# Side-chain requirements of a nanobody directed at sdz-33

A binder at this site on sdz-33, an F-box associated domain-containing protein of Caenorhabditis elegans, faces two chemical tasks. It must pair with the polar backbone of an exposed strand, and it must cover the largely hydrophobic helical surface beside it. The binder examined here is a nanobody. All structures and outcomes are computed predictions; no binding was measured.

Target sequence: MATVPFPILCLPDFVLQKSLKLMGVVEHLCLSILSKNIKQLIATLKGYPKCFSFKFVPFTSLTVVGERFKHFSFRFDIDESSQNANLRSYTDEGTYITLTVPGFTVKHWIEHVAYVLCRNNSIKLVLWEPNIDEVYEIVKDMRTVEVVIVSSEIQSCHLLKLFPSLRYLGVYKAPISAQILTYNLLHLEVKTKVTLNDILISNCSNFSISGNDVSDKELNFFMRSWIKGSNPRLTKFYIRNSLRVRDPYLETVLFQNIDYIETHKKIYWRTFEISRPDGTKADVMWDPLYNSYFNMTVQH

Starting nanobody: QVQLVESGGGLVQPGGSLRLSCAASGFTFSSSAMTWVRQAPGKGPEWIAVISSSGSTMRTDSTKGRFTISRDNAKNTLYLQMTSLKPEDTALYYCAKGLPWSGTYMDYRGPGTQVTVSS

This is the structural model for those sequences.
Amino acid sequence: MATVPFPILCLPDFVLQKSLKLMGVVEHLCLSILSKNIKQLIATLKGYPKCFSFKFVPFTSLTVVGERFKHFSFRFDIDESSQNANLRSYTDEGTYITLTVPGFTVKHWIEHVAYVLCRNNSIKLVLWEPNIDEVYEIVKDMRTVEVVIVSSEIQSCHLLKLFPSLRYLGVYKAPISAQILTYNLLHLEVKTKVTLNDILISNCSNFSISGNDVSDKELNFFMRSWIKGSNPRLTKFYIRNSLRVRDPYLETVLFQNIDYIETHKKIYWRTFEISRPDGTKADVMWDPLYNSYFNMTVQH
Amino acid sequence: QVQLVESGGGLVQPGGSLRLSCAASGFTFSSSAMTWVRQAPGKGPEWIAVISSSGSTMRTDSTKGRFTISRDNAKNTLYLQMTSLKPEDTALYYCAKGLPWSGTYMDYRGPGTQVTVSS
């Protein structure tokens, strides 16, 4: 008499749901295209990830961020004549698998992954050389969109027209435009070159800059301008300098013509307080040993 | 009782093509996922392609896209179209009912059809 192993697709929904909770993102994606019942069940599970990335032409990839910030990357194989697309993924055993759904384009795959894996109020898109109109068509029915543009000469006005409620924007390799800098973002993250003037005209609440070398003289000018009322929406300003070791910021240069109180002094960081005439205060902190960062947080 | 009978194997030169068939009976074919598995001499079984009842497919990259799984639900028949065949594709090819990681496909498989690609 043949012994029948316990097949996952024949389980009662309660037992099947428990088995699915033990599986990873790749297994969920694979099963979601093989059974409509399993697709719906996976979509009801509490999902993590929130992050997609795709890169248009010559190829498009999808990255899913799962629990504990694990990254799972998939590559689209696109039939140029039909625009049908297959997904390729690695298994834990080192074998590539190819997933095919009849009639699926890249757009269908992104919508499917979002439906199955990303059921939160927000979707984070990491765009690499995007077609902005195609991105809009995918996400226009989603609740909240956070956008990061990694590598592109993207039209800033077009992006802002399509996403008027945008709260978070990252610009990693593309030039930053004045329209982006002056937009009322909650958070702006920049990993491309910015000037002192770019900082002074910015209107975001939280401004994060990496890969730039801003001098103590430039920071002194910025802080004096802030004391006079510049950057009125700013609550947090953070710079990670690109050089790991450099001459430390000189306290006498950094705070020239600025009244301040040193509030904390440790080997790895020092904290100071500065004030506007109206009594608004900000905490300033920097790395005196390696000069690797500068931070200013406005007390509101 | 589940019955699966493979056909269409044989001897073929490198670069050639074959179409394998699997005739199914004894279950509702149109509602079942189906799998092709191969076993080369002295090696363990290797699943190579899966097709759902709705026509969605999953395949290993070991065949480099040269093999295409399909089904005809009206004829209760599963197919494997093989192209650009290579000597390393020499194996006994089976069809199986179900998914390869479920553990059930070994209990619901046919006797297989031999594919030999001469070098």
């Amino acid at each position: 008499m043949a012994t029948v192993p316990f097949p996952i697709l024949c389980l009662p929904d309660f037992v099947l749901q428990k088995s699915l909770k033990l599986m990873g993102v790749v297994e969920h994606l694979c099963l979601s295209i093989l059974s409509k019942n399993i697709k719906q069940l996976i979509a009801t599970l509490k999902g993590y990830p929130k992050c997609f990335s795709f890169k248009f032409v010559p190829f498009t990839s999808l990255t899913v961020v799962g629990e504990r910030f694990k990254h799972f990357s998939f590559r689209f194989d696109i039939d140029e004549s039909s625009q049908n697309a297959n997904l390729r993924s690695y298994t834990d055993e080192g074998t590539y698998i190819t997933l095919t759904v009849p009639g699926f384009t890249v757009k269908h795959w992104i919508e499917h992954v979002a439906y199955v894996l990303c059921r939160n109020n927000s979707i984070k898109l990491v765009l690499w050389e995007p077609n902005i109109d195609e991105v809009y068509e995918i996400v226009k029915d989603m609740r909240t969109v956070e956008v990061v543009i990694v590598s592109s000469e993207i039209q800033s006005c077009h992006l802002l027209k399509l996403f008027p409620s945008l709260r978070y924007l990252g610009v990693y390799k593309a030039p930053i435009s004045a329209q982006i800098l002056t937009y009322n973002l909650l958070h702006l993250e920049v990993k491309t070159k910015v000037t002192l003037n770019d900082i002074l005209i910015s209107n975001c609440s939280n401004f994060s800059i990496s890969g730039n070398d801003v001098s103590d003289k430039e920071l002194n000018f910025f802080m004096r301008s802030w004391i006079k009322g510049s950057n009125p929406r700013l609550t947090k300003f953070y710079i990670r300098n690109s050089l790991r070791v450099r001459d430390p910021y000189l306290e006498t240069v950094l705070f020239q013509n600025i009244d301040y109180i040193e509030t904390h002094k440790k080997i790895y960081w020092r904290t100071f307080e500065i004030s506007r005439p109206d009594g608004t205060k900000a905490d300033v902190m920097w790395d005196p040993l390696y000069n690797s960062y500068f931070n200013m947080t406005v007390q509101h | 009782q589940v019955q699966l009978v493979e056909s269409g194997g044989g001897l073929v030169q490198p670069g050639g093509s074959l179409r394998l068939s699997c005739a199914a009976s004894g279950f509702t074919f149109s509602s079942s996922a189906m799998t092709w598995v191969r076993q080369a001499p002295g090696k363990g079984p290797e699943w190579i392609a899966v097709i759902s009842s709705s026509g969605s497919t999953m395949r290993t990259d070991s065949t480099k896209g040269r093999f295409t799984i399909s089904r005809d639900n009206a004829k209760n028949t599963l197919y494997l179209q093989m192209t650009s065949l290579k000597p390393e594709d020499t194996a006994l090819y089976y069809c199986a009912k179900g998914l390869p990681w479920s553990g059930t496909y070994m209990d619901y498989r046919g006797p297989g059809t031999q594919v030999t690609v001469s070098s």

Numbering is sequential along each chain and follows no antibody scheme. Residues belong to the binder unless marked as the target's.

In the starting model, T57 and R59 of CDR2 and framework residue D61 form backbone hydrogen bonds with target T100, T98 and Y96, respectively. D61 also makes a salt bridge with target R88. S52, M58 and the CDR3 residue W101 lie against the helical surface. Each round modifies the running best, initially this design.

1. The round introduces T57->S + M58->D + L99->M + Y108->F. T57 pairs with target T100, and M58 rests on target C30, I97 and L99; in CDR3, L99 meets target L9 and Y108 grazes target V4. In simulations of the complex, the variant binds far less favorably than the running best. No reliable pose emerges. Burying a carboxylate in methionine's hydrophobic niche is a plausible cause, although the other replacements may contribute.

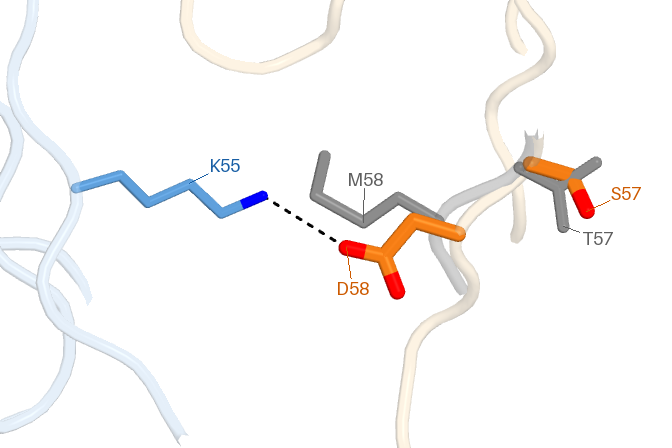
M58->D + T57->S near target K55, with the old binder laid onto the new pose, old side chains gray, new ones orange and target residues blue. Dashes in these pictures mark polar contacts in a single prediction; the description keeps to bonds found in a majority of the models.

2. The replacements are S53->E + S54->G in CDR2 and L99->S + T104->R in CDR3. S53 has no stable contact, S54 grazes target P102, L99 meets target L9, and T104 brushes target P5 and P7. The combination is predicted to improve binding and becomes the running best. The new residues touch only lightly: E53 at target L34, G54 at target P102, S99 at target L31 and L34, and R104 at target P7. M58 exchanges target I97 for target L34. These contacts do not clearly explain the gain.

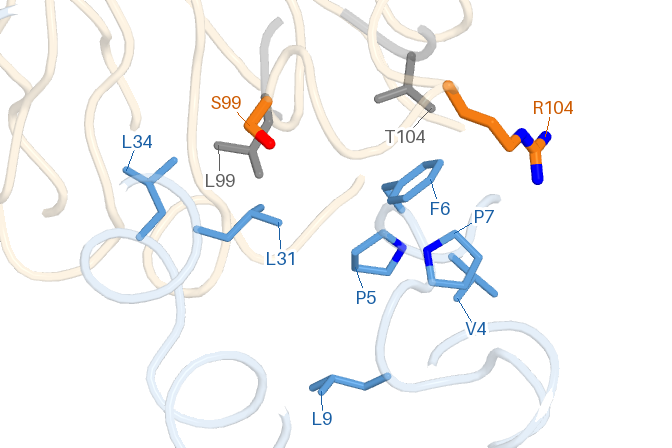
L99->S + T104->R with target P5, P7, L9, L31 and L34.

3. A33->Y + E53->S + R104->D alters a CDR1 alanine that lacks a stable contact, together with residues grazing target L34 and P7. If these replacements are made, the nanobody is expected to bind far worse. Its placement becomes uncertain. Tyrosine may be too large for position 33, though this round alone cannot separate size from the charge changes.

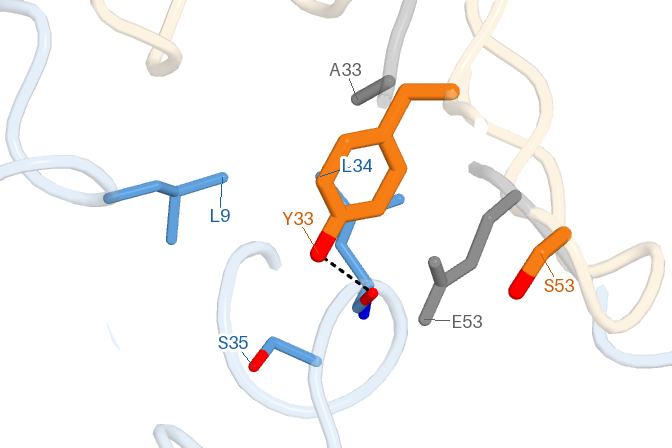
A33->Y + E53->S with target L9, L34 and S35.

4. In E53->S + S102->Y + R104->E, the outgoing residues lightly touch target L34, I8 and P7, respectively. Compared for predicted binding, the running best holds a large advantage. The variant has no dependable pose to interpret. Its tyrosine hydroxyl might be poorly accommodated among nonpolar side chains, but that replacement is not isolated.

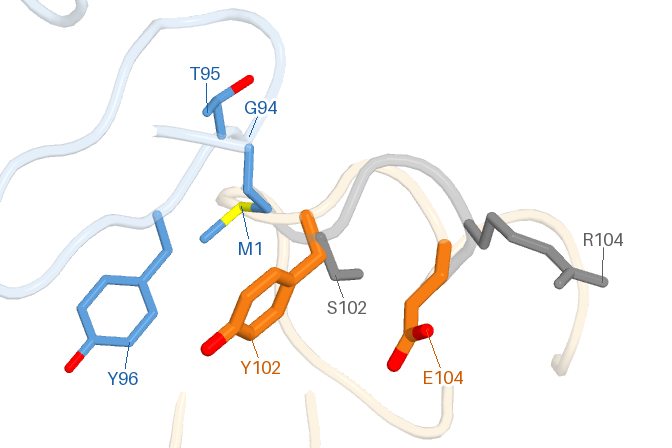
S102->Y + R104->E near target M1, G94, T95 and Y96, with the old binder laid onto the new pose.

5. G26->T + V50->Y + T57->Q + W101->F spans all three CDRs. G26 has no steady partner, V50 contacts target L34, T57 pairs with target T100, and W101 covers target E27, C30 and L31. With these replacements, the modelled association seems to deteriorate sharply. New contacts cannot be assigned with confidence. Crowding at position 50 and loss of the broad indole surface are both reasonable explanations.

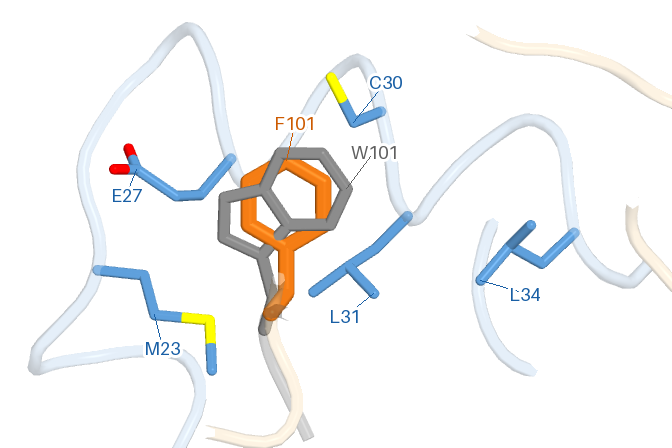
W101->F with target M23, E27, C30, L31 and L34.

6. The round makes A33->V + S56->T + R104->D. A33 lacks a stable contact and R104 grazes target P7, whereas S56 in CDR2 hydrogen-bonds to the backbone of target I33 and fits against target I33 and V101. In simulations, this variant binds much less favorably than the running best. It adopts no convincing pose, perhaps because threonine's extra methyl group disturbs the close fit at position 56.

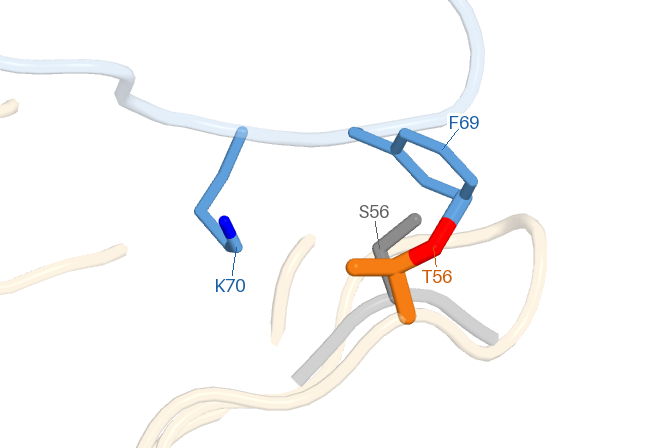
S56->T near target F69 and K70, with the old binder laid onto the new pose.

7. A33->V + E53->S + R104->D replaces the unengaged alanine and the residues brushing target L34 and P7. The set has essentially no effect on predicted binding and is not retained. V33 just reaches target L34, while S53 and D104 make no lasting contact. This variant differs from that of round 3 only at position 33, which implicates tyrosine in that loss, probably through bulk. It also strengthens the suspicion against T56 in round 6.

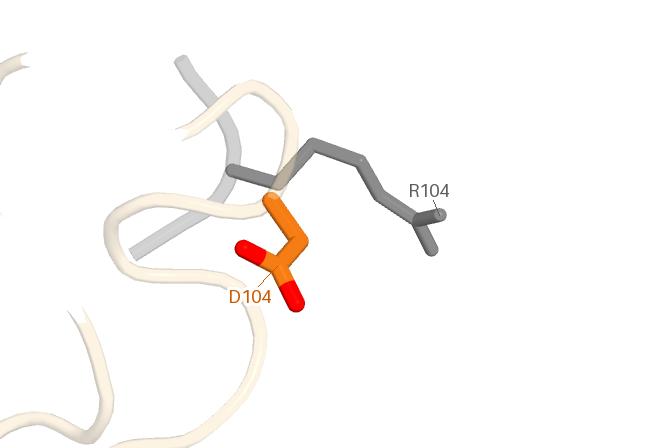
R104->D, with the old binder laid onto the new pose and no target residue near enough to draw.

8. The replacements are A33->V + E53->S + S99->V + S102->F + R104->D. A33 has no steady partner, and the others make only glancing contacts: E53 with target L34, S99 with target L31 and L34, S102 with target I8, and R104 with target P7. If all are made, the nanobody is expected to bind slightly better, and this variant becomes the running best. F102 lies against target L16, M23 and L31, V33 and V99 graze target L34, and S53 and D104 are unengaged. Comparison with round 7 points to positions 99 and 102, with the ring's hydrophobic burial the likelier contributor.

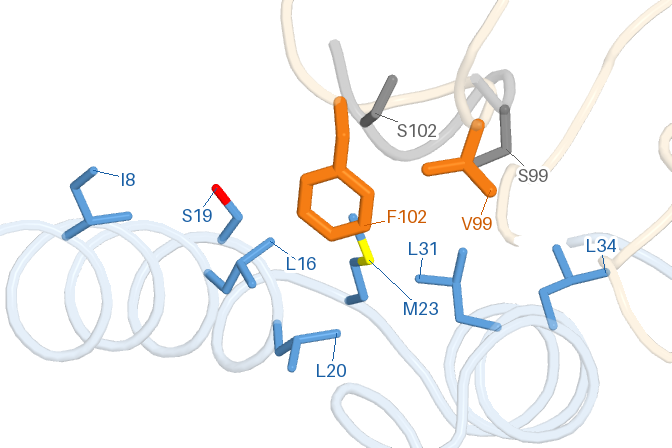
S102->F + S99->V with target I8, L16, M23, L31 and L34.

9. G54->V + G55->Y + F102->L changes two CDR2 glycines that skim target P102, and the ring lying on target L16, M23 and L31. In predicted binding the comparison is roughly a tie, so the running best stands. V54 grazes target I33 and P102, Y55 grazes target T100 and P102, and L102 contacts target I8. D107 gains contact with target M1, while D61 loses a hydrogen bond to target T98. The larger CDR2 residues appear to bury little, and the other changes may offset one another.

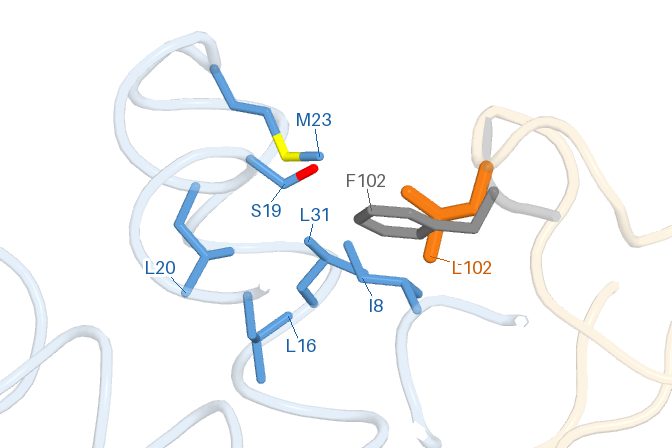
F102->L with target I8, L16, M23 and L31.

10. In T60->V + F102->L + G103->R, framework T60 initially brushes target Y96, F102 covers target L16, M23 and L31, and G103 has no stable partner. With these replacements, the modelled association seems to hold, and the running best is kept. V60 skims target Y96 and I97, L102 meets target I8, L16, M23 and L31, and R103 rests on target P5 and F6. Framework residues gain contacts with target M1 and V4, but D61 again loses its bond to target T98. Leucine can apparently cover the same nonpolar patch as phenylalanine.

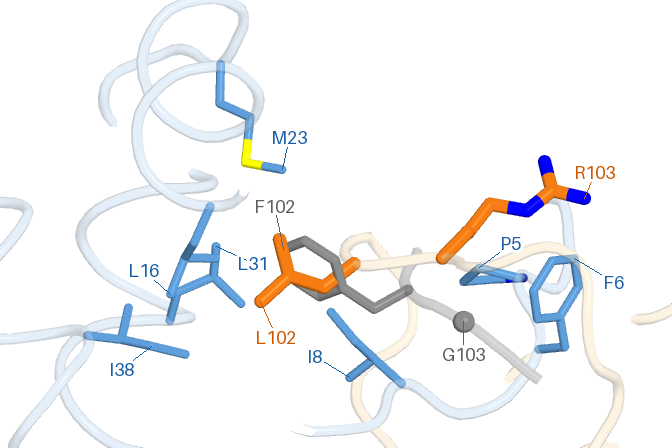
F102->L + G103->R with target P5, F6, I8, L16, M23 and L31.

11. S52->F + T57->F changes two CDR2 residues, one resting on target L34 and the other paired with target T100. The simulated variant binds far less favorably than the running best. No trustworthy pose is found. Although the bond at position 57 uses backbone atoms, a bulky ring at either position could prevent the close approach that strand pairing requires.

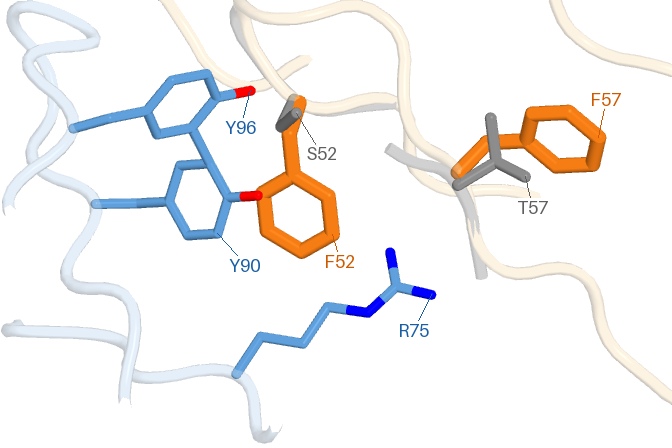
S52->F + T57->F near target R75, Y90 and Y96, with the old binder laid onto the new pose.

12. The round introduces V33->I + V99->I + G103->R + Y105->W. Both valines graze target L34, while G103 and Y105 lack stable contacts. The combination slightly improves predicted binding and becomes the running best. In a shifted pose, binder I33 settles against target L34 and binder I99 against target L31; R103 and W105 find no steady partner. The extra carbon of each isoleucine plausibly fills space beside the helix, though neither is tested alone.

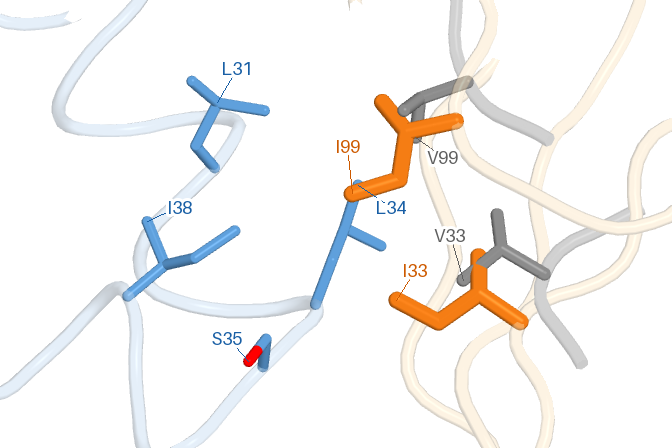
V99->I + V33->I with target L31, L34, S35 and I38.

13. R103->W replaces a CDR3 residue with no persistent target contact. If it is made, the nanobody is expected to bind about equally well, so arginine stays. W103 is likewise unengaged. The pose shifts, W101 gains target I97, and F102 trades target I8 for target S19 and L20. The side chain at position 103 probably contributes little directly.

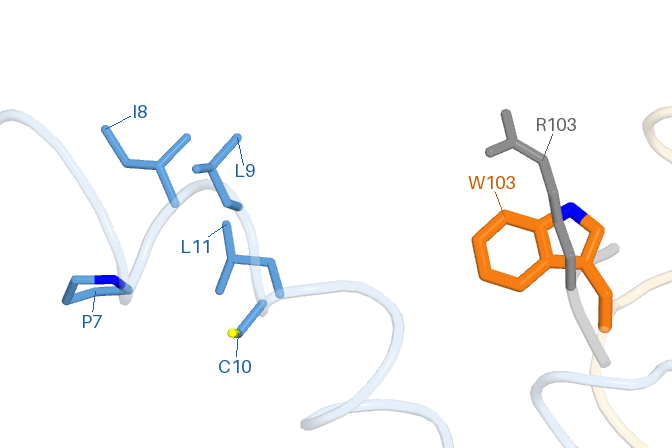
R103->W with target P7, I8, L9, C10 and L11.

14. T60->V alone changes the framework threonine that brushes target Y96. Against the running best, computed binding is effectively tied, and the replacement is not kept. The pose moves, bringing V60 against target T95 and Y108 against target V4, while D104 contacts target P7 and hydrogen-bonds to the backbone of target I8. As in round 10, added contacts near the target's N-terminus seem to bring little net benefit.

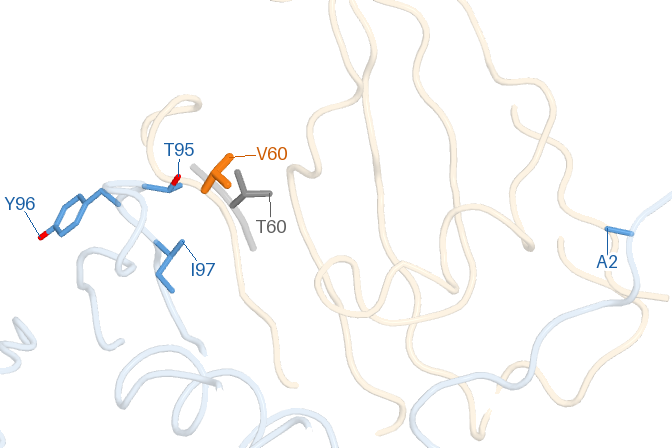
T60->V with target A2, T95, Y96 and I97.

The best design overall comes from round 12 and differs from the start by A33->I + S54->G + L99->I + S102->F + G103->R + T104->D + Y105->W. It is predicted to bind far better than the starting nanobody, although its interface is modelled with only moderate confidence.

Final nanobody: QVQLVESGGGLVQPGGSLRLSCAASGFTFSSSIMTWVRQAPGKGPEWIAVISSGGSTMRTDSTKGRFTISRDNAKNTLYLQMTSLKPEDTALYYCAKGIPWFRDWMDYRGPGTQVTVSS

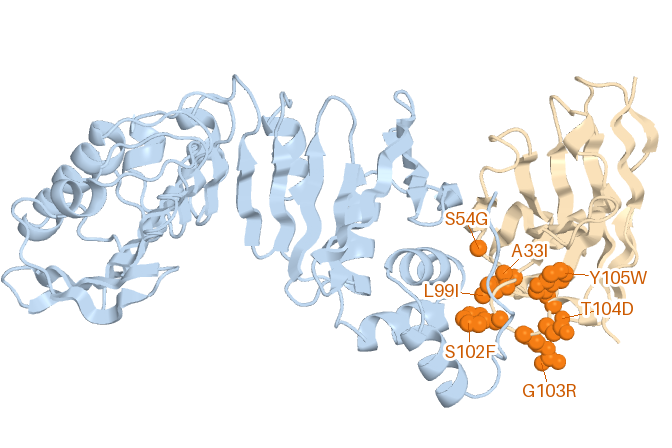
The whole final complex, with the target pale blue, the binder pale orange and side chains that differ from the start as orange spheres.

The predictions favor a binder that preserves the backbone pairing of T57, R59 and D61 with the target strand, the salt bridge from D61 to target R88, and the hydrogen bond from a small S56 to target I33. Beside this polar seam, they favor nonpolar coverage: M58 on target C30, I97 and L99, W101 across the helix, and isoleucines at positions 33 and 99 against target L34 and L31. Position 102 suits phenylalanine, with leucine apparently tolerated.

The clearest feature to avoid is tyrosine at position 33. Aromatic rings at 50, 52 or 57, threonine at 56, aspartate at 58, phenylalanine at 101 and tyrosine at 102 all accompany large predicted losses, as do serine and glutamine at 57, but each appears only alongside other replacements. Changes at 60 and 103, and extra contacts with the target's N-terminus, offer little predicted gain.